Designing a minibinder against FliW

How does a small protein cover a surface that is greasy in some places and charged in others? This site on FliW, a flagellar assembly factor from Clostridium, mixes leucine, isoleucine, valine and phenylalanine side chains with loops bearing glycines and acidic residues. Burying nonpolar surface is generally favorable, but stripping water from a polar group is costly unless the group finds a new partner.

All structures and outcomes here are computed predictions, and none has been tested by experiment.

The target sequence is: MKVTFKKGLPGLDEYKDYEIQEIEGGEEFKLLQCNEKKELGLVIISPFQVEKEYEIKITDEIIKNLSITSPEDVLVYSTVTLNSDPKKITANLRAPILINVHTGLAEQLITENEKYKIKHPIFKG

The starting binder, 65 residues long, is: LNFFYLFKVMWKMLNEKEKEEASKIIKKAIKDGKSDEEVFRIFAKEFLKYMKKRFFFYFDYFLNQ

Predicted structure:
């Protein structure tokens, strides 16, 4: 699935064109691959797979920026921070990536809900 | 959620030279009788070295900002 970040990702402003790749055997884990730099890829997962009760408020600004016409058009992903210790592998639930599946427009936002953490453990052991 | 699923995605991120080297490391760890978690830890350590070499600031900026 082609994805365009008009503002880029924070810290990666110069790269706008990505692809979400479903990896055989990867199941819930997906690859957000930069089309402009082959060495740049981020592991992503739905925050709903990590926190079943995950909530996100879509503001009028986001609706406008992503050209959202219906709630069903929005995908939500969290970036995964890797570590050699599986118990330290985390998902960023504080800064979800929102994608309009029809336009391919995407944006990473900082949620105002402070209960969600940048380093939420994925594997509890 | 399963380490093996994550391993598959991490493997896709490697270039051919990195896959060749990592294959040798994984095969040795399996031959040495390491558990699946131990093999994952060994692989992930080498993987992060490869990623740091290629991406040097990307994950650090995301985590420290």

At the start, the binder meets the target through its first residue, its first and third helices, and the loop that forms its tail. Every substitution is in the binder. Each mutant is made from and compared with the working design, meaning the best design so far, and its substitutions carry forward only if predicted binding improves.

The L48A, R54M mutant is predicted to bind better than the working design: agree or disagree? Disagree; its predicted binding is far worse. In the binder's third helix, Leu48 rests against target Leu82 and Asn83, while Arg54 lies against target Glu39. Alanine shortens a nonpolar side chain and methionine removes a positive charge near an acid. Either could matter, but the mutant cannot be placed reliably on the target, so there are no new contacts to compare.

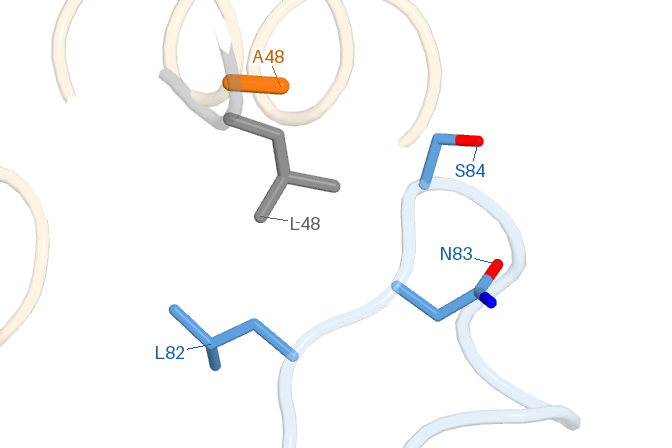
L48A is shown with the old side chain in gray, the new one in orange, and target Leu82, Asn83 and Ser84 in blue. Dashes in these pictures mark polar contacts in a single prediction; the discussion ignores those that don't recur across predictions.

Following L63V, how does the binder compare with the working design? It is predicted to bind comparably. Binder Leu63, in the tail, has no lasting contact with the target, and valine only grazes target Thr81 and Leu82. Binder Tyr61 also picks up target Leu42, but these changes bring no clear benefit, and the starting design stays.

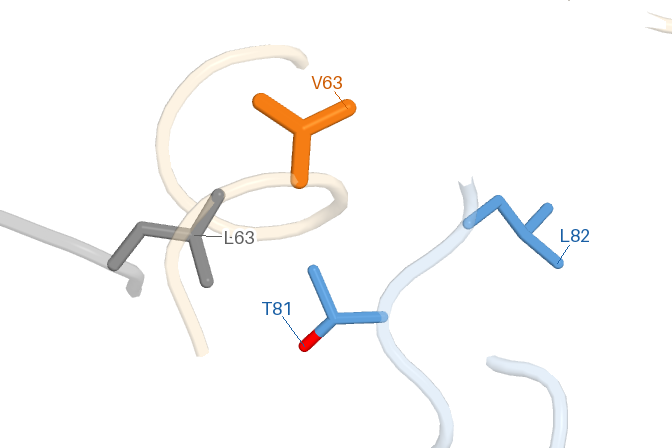
L63V is shown near target Thr81 and Leu82, with the old binder laid onto the new pose.

Would R41V with F47Y be worth keeping? No, predicted binding declines. Both positions lie in the binder's third helix. Its Arg41 forms a salt bridge with target Asp85 and touches target Pro86, whereas valine keeps only the proline contact. At binder position 47, tyrosine meets target Leu82 just as phenylalanine does. The cost may come from the lost charge pair or from a hydroxyl near nonpolar surface, and new tail contacts do not make up for it.

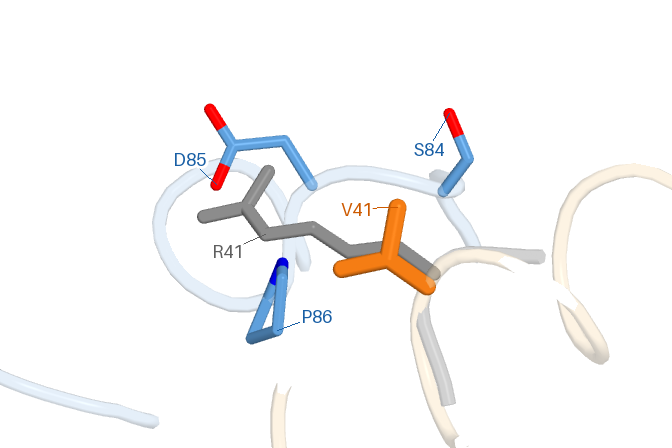
R41V is shown beside target Ser84, Asp85 and Pro86.

Does predicted binding rise after M13W and Y58W? No, it falls sharply. Met13, in the binder's first helix, touches target Leu31 and Gly41, and tryptophan extends that reach to target Leu42 and Val43. In the tail, binder position 58 trades target Leu40 for Leu12. Meanwhile binder Leu1 loses target Ile122, and binder Arg54 loses target Glu39. The bulky rings may disturb the wider fit, though neither can be blamed alone.

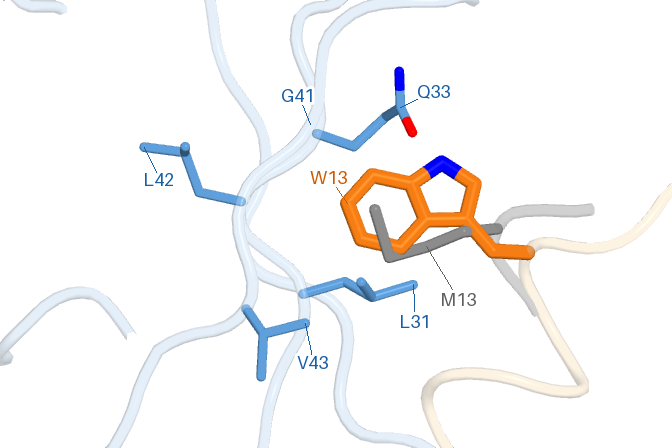
M13W is shown among target Leu31, Gln33, Gly41, Leu42 and Val43.

What is the predicted effect of K12R with L63V on binding? Neutral. Lys12, in the binder's first helix, lies against target Ile23; arginine keeps this contact and adds a hydrogen bond to target Gln21. Binder position 63 has no stable partner before or after. The new hydrogen bond may simply replace one with water, and neither substitution is kept.

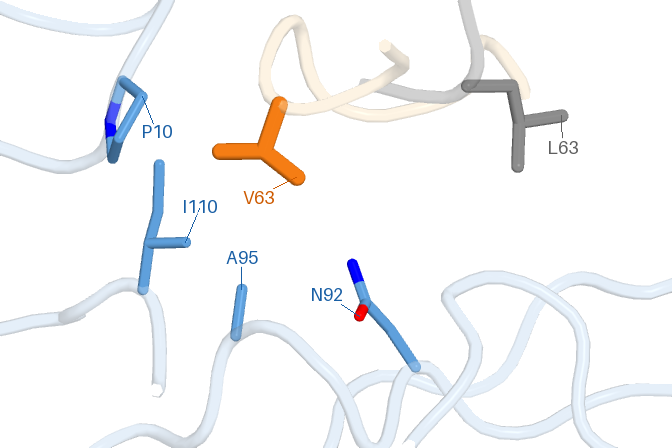
L63V is shown with target Pro10, Asn92, Ala95 and Ile110, the old binder overlaid on the new pose.

The Y5A, M10V mutant is a better predicted binder than the working design: agree or disagree? Disagree; it is expected to bind worse. Tyr5, in the binder's first helix, covers target Gly26, Glu27 and Phe29, and alanine no longer reaches Phe29. Further along that helix, valine preserves the contact of binder Met10 with target Leu82. Both side chains shrink, so reduced burial at either position is a plausible cause.

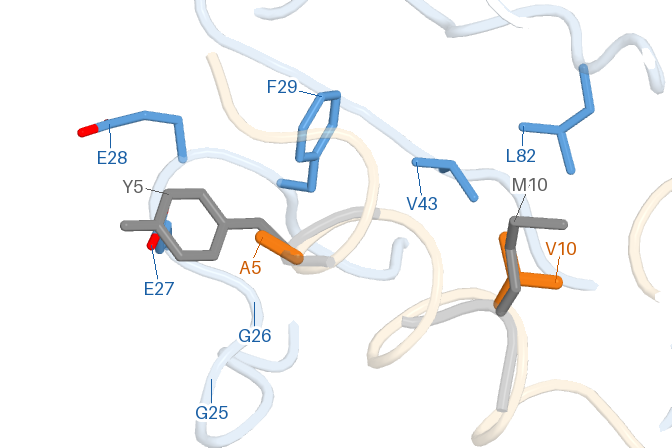
Y5A and M10V are shown with target Gly25 through Phe29, Val43 and Leu82.

How does the binder compare with the working design after K8S? It is predicted to bind far worse. Lys8, in the binder's first helix, touches target Gly25 in a glutamate-rich loop, and with serine no dependable bound arrangement emerges. That modest contact hardly explains so large a drop. The positive charge may suit the acidic loop, or serine may weaken the helix.

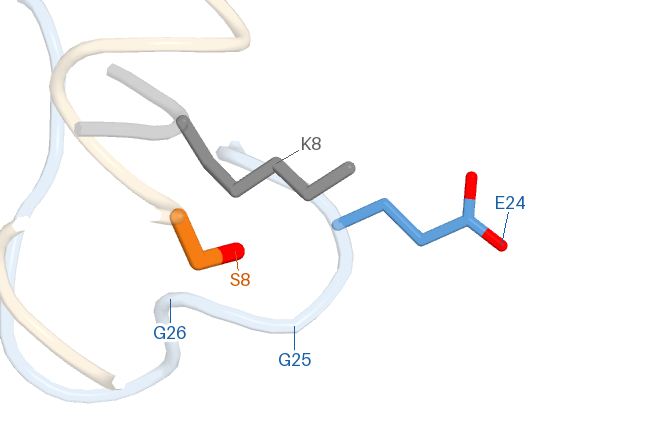
K8S is shown next to target Glu24, Gly25 and Gly26.

If F40Q were adopted, would it be worth keeping? No, modelled binding declines. Phe40, in the binder's third helix, sits against target Pro86 and Ile89. Glutamine only brushes the proline and loses the isoleucine. Although binder Phe3 now reaches target Ile89 and the tail gains contacts, a polar amide seems a poor replacement for a ring on this nonpolar patch.

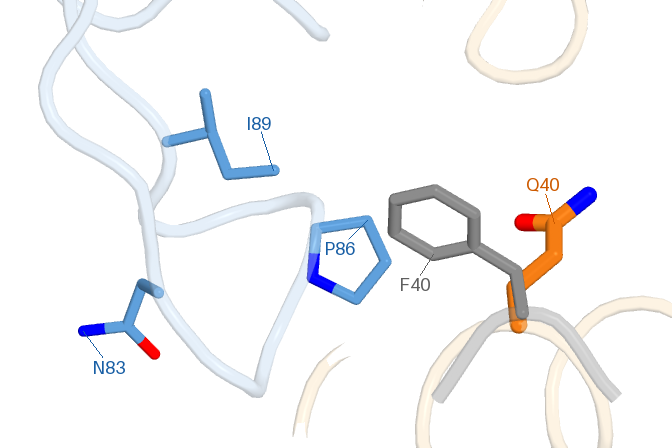
F40Q is shown with target Asn83, Pro86 and Ile89.

Is binding expected to rise after L1D and L6F? No, it is predicted to fall steeply, and the mutant has no trustworthy placement. Binder Leu1 nestles among target Glu28, Ile45, Ile122 and Phe123, where aspartate would face both nonpolar groups and a like charge. Binder Leu6, in the first helix, is surrounded by target Phe29, Val43, Leu82, Ile89 and Phe123, which may leave too little room for a ring. This mutant cannot separate the two possibilities.

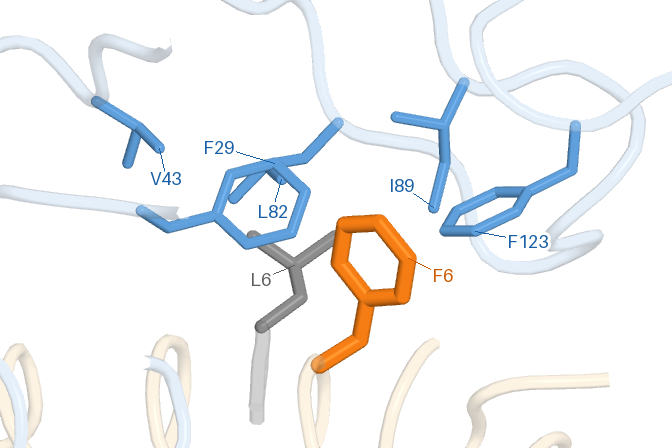
L6F is shown among target Phe29, Val43, Leu82, Ile89 and Phe123.

What verdict describes the effect of Y5R on predicted binding? Neutral. Arginine at binder position 5 keeps the tyrosine's contacts with target Gly26, Glu27 and Phe29 and adds a salt bridge to target Glu28, while binder Leu1 loses target Ile45. An aromatic ring appears unnecessary here, but the charge pair brings no net gain, so the working design is unchanged.

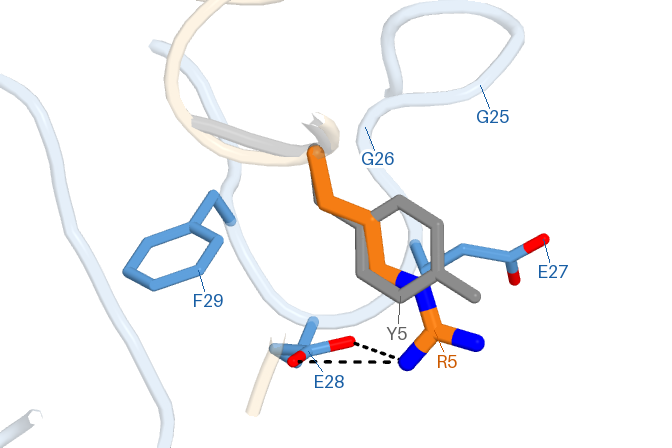
Y5R is shown along the target loop from Gly25 to Phe29.

The F59P mutant is predicted to bind better than the working design: agree or disagree? Agree; predicted binding improves, and this becomes the working design. Phe59, in the binder's tail, leans on target Leu42, whereas proline makes no persistent contact. The contacts therefore do not explain the gain. Proline restricts backbone motion and may favor a tail shape that suits the rest of the interface.

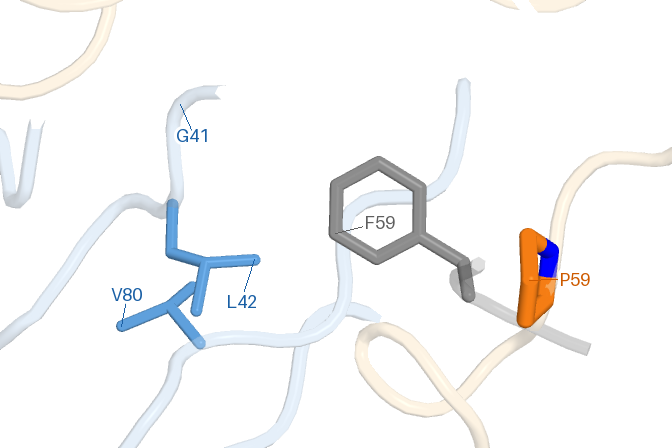
F59P is shown with target Gly41, Leu42 and Val80.

Following A44L and Q65R, how does binding compare with that of the working design? It is predicted to be about equal, so neither is kept. In the binder's third helix, Ala44 touches target Ser84, and leucine also reaches target Pro86 and Ile89. At the binder's end, arginine loses the faint contacts of Gln65 with target Asn92, Gln108 and Ile118. Binder Arg41 also loses its packing against target Asp85 and comes near the like charge of target Lys87, so gains and losses may cancel.

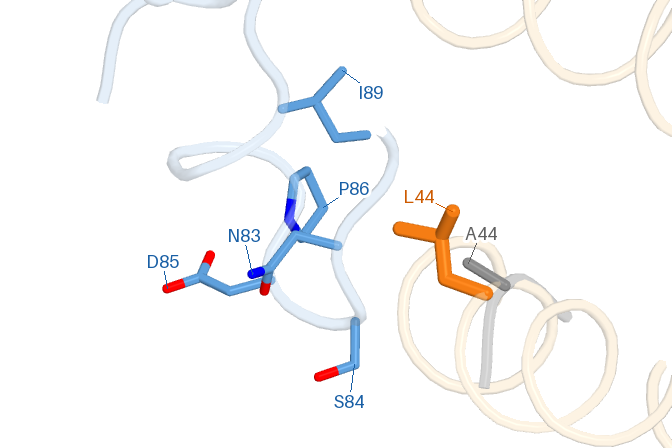
A44L is shown beside target Asn83 through Pro86 and Ile89.

Would F3Y with Y61E be worth adopting? No, computed binding declines. Phe3, in the binder's first helix, meets target Phe123, and tyrosine keeps that contact while adding target Pro86. In the tail, binder Tyr61 touches target Pro10, but glutamate finds no regular partner. The lost tail contact or the added hydroxyl beside nonpolar residues could be responsible.

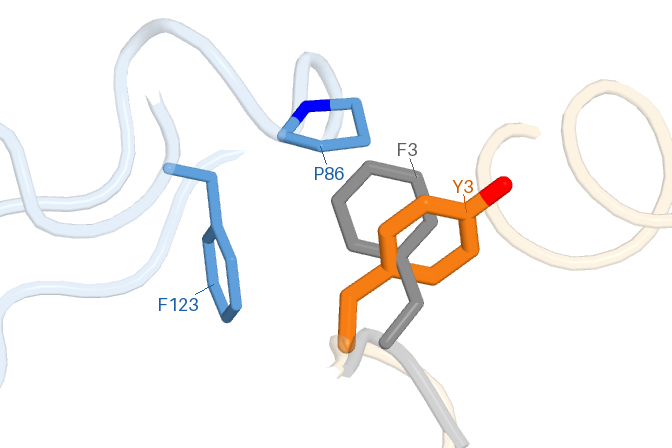
F3Y is shown with target Pro86 and Phe123.

Does predicted binding rise with M13E and L48K? No, it drops a long way, leaving no reliable model of the complex. In the working design, binder Met13 lies on target Leu31 and Gly41, and binder Leu48 on target Asn83 and Ser84. Both substitutions put a charge where a nonpolar side chain meets the target, and the cost of partly burying either may explain the result.

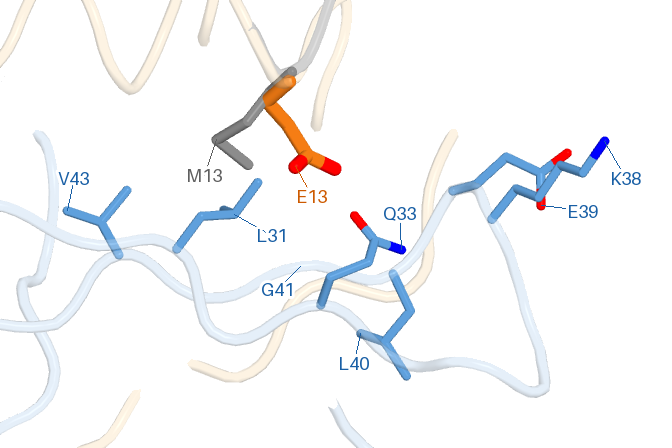
M13E is shown with target residues including Leu31, Glu39, Gly41 and Val43.

In brief, what is the predicted effect of L6F with L63V on binding? Strongly negative. Binder Leu6 fits among target Phe29, Leu82, Ile89 and Phe123, while binder Leu63 has no settled contact; the mutant cannot be positioned with confidence. Because L63V alone is neutral in the starting design, L6F is the likely cause. Both mutants carrying it fare badly, suggesting a pocket that suits leucine better than a larger, rigid ring.

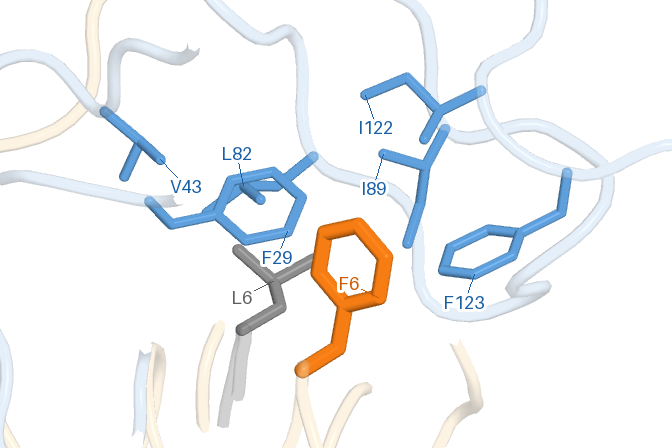
L6F is shown with target Phe29, Val43, Leu82, Ile89, Ile122 and Phe123.

The M13L mutant is expected to bind better than the working design: agree or disagree? Disagree; its predicted binding is worse. Leucine at binder position 13 retains target Leu31 but loses target Gly41, and nearby binder Val9 loses its own contact with Leu31. Binder Phe56 gains target Glu39 and Gly41 without making up the difference. Nonpolar character alone seems insufficient here, and methionine's slender, flexible chain may fit where a branched one does not.

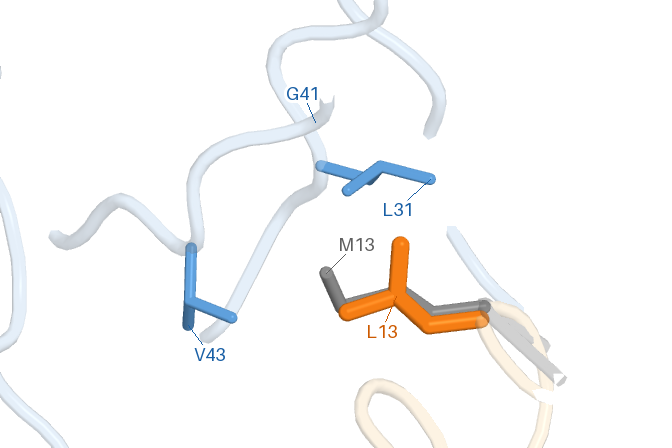
M13L is shown against target Leu31, Gly41 and Val43.

After F3L and Y5N, how does the binder compare with the working design? It is predicted to bind better, and both substitutions join F59P. In the first helix, binder Leu3 keeps target Phe123 and adds target Pro86, while binder Asn5 preserves the contacts with target Gly26, Glu27 and Phe29. Binder Phe55 also gains target Lys37. Leucine may suit its nonpolar neighbors and asparagine the polar loop, but the credit cannot be divided. Tyrosine at binder position 3 also reaches Pro86 in a poorer mutant, so that contact guarantees nothing.

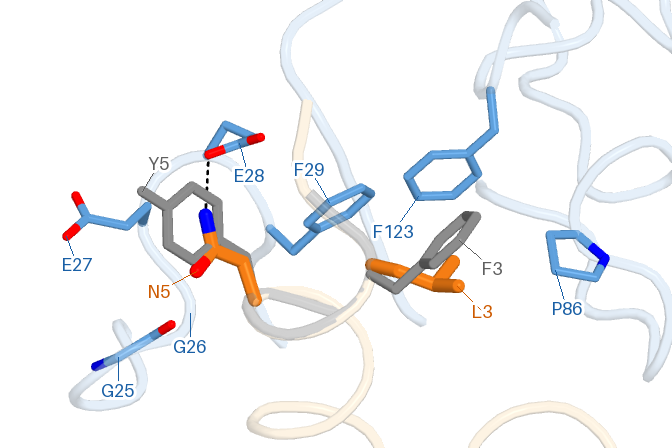
Y5N and F3L are shown with target Gly25 through Phe29, Pro86 and Phe123.

If R41S and F62V were adopted, would they be worth keeping? Yes, predicted binding improves, and both enter the working design. Serine at binder position 41 gives up arginine's contacts with target Asp85 and Pro86, salt bridge included, and hydrogen-bonds to the backbone of target Ser84. Binder Glu37 now touches Pro86. In the tail, valine sheds the glancing contacts of binder Phe62 with target Pro10, Thr79 and Gln108, and binder Phe55 loses target Lys37. A short hydrogen-bonding side chain may cost less to immobilize than arginine, although the tail substitution could also account for the gain.

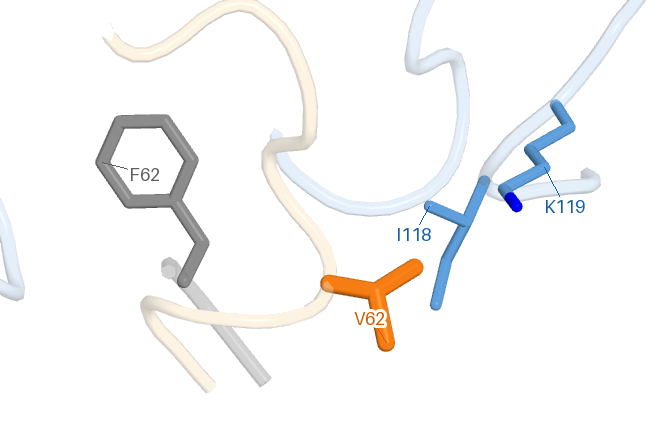
F62V is shown with target Ile118 and Lys119, the old binder superimposed on the new pose.

Does modelled binding rise after V9S? No, it falls greatly, and valine stays. Val9, in the binder's first helix, sits among target Ile23, Phe29, Leu31 and Val43. Serine keeps only Phe29 of these and hydrogen-bonds to target Glu28 as the binder shifts. Binder Leu1 gains backbone hydrogen bonds with target Ile122 and Lys124 but loses target Phe29 and Phe123, and binder Asn5 loses a hydrogen bond to the backbone of target Gly25. The new polar bonds apparently cannot replace a filled nonpolar pocket.

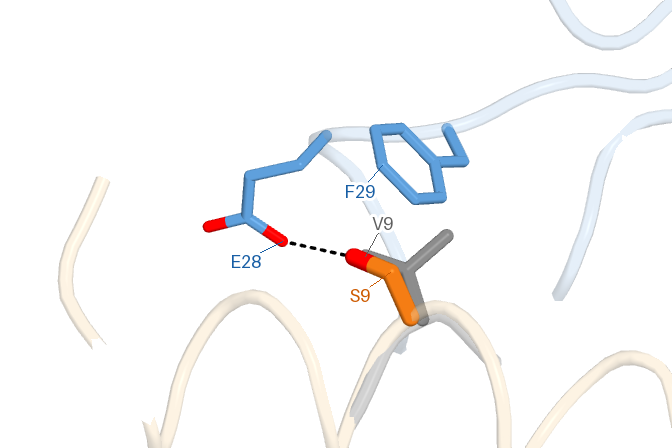
V9S is shown beside target Glu28 and Phe29, with the old binder laid onto the new pose.

The best design overall carries F3L, Y5N, R41S, F59P and F62V. It is predicted to bind far better than the starting design, and its interface is modelled with confidence.

Its sequence is: LNLFNLFKVMWKMLNEKEKEEASKIIKKAIKDGKSDEEVFSIFAKEFLKYMKKRFFFYPDYVLNQ

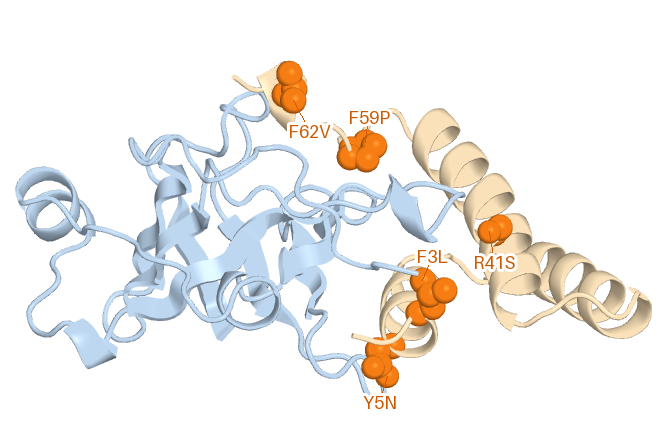
The whole final complex is shown with the target in pale blue, the binder in pale orange, and side chains that differ from the start as orange spheres.

Against FliW, the predictions favor a first helix with closely fitted nonpolar side chains. Binder Leu6 sits among target Phe29, Leu82, Ile89 and Phe123; binder Val9 among target Ile23, Phe29, Leu31 and Val43; and binder Met13 over target Leu31 and Gly41. Binder Leu1 and Leu3 extend this surface around target Phe123. Beside the target's acidic loop, the predictions favor lysine over serine at binder position 8, while position 5 accepts tyrosine, arginine or asparagine, all of which reach target Phe29.

In the binder's third helix, they favor a nonpolar Phe40 against target Pro86 and Ile89. Paired substitutions give less direct support to a small hydrogen-bonding residue at binder position 41 and leucine at 48. In the tail, they favor proline at 59 and accept valine at 62, though neither holds on to the target. They argue against polar residues at binder positions 9 and 40, and probably against extra bulk at 6 or 13 and charges at 1, 13 or 48. An added salt bridge or hydrogen bond is not, by itself, a reason to expect better binding.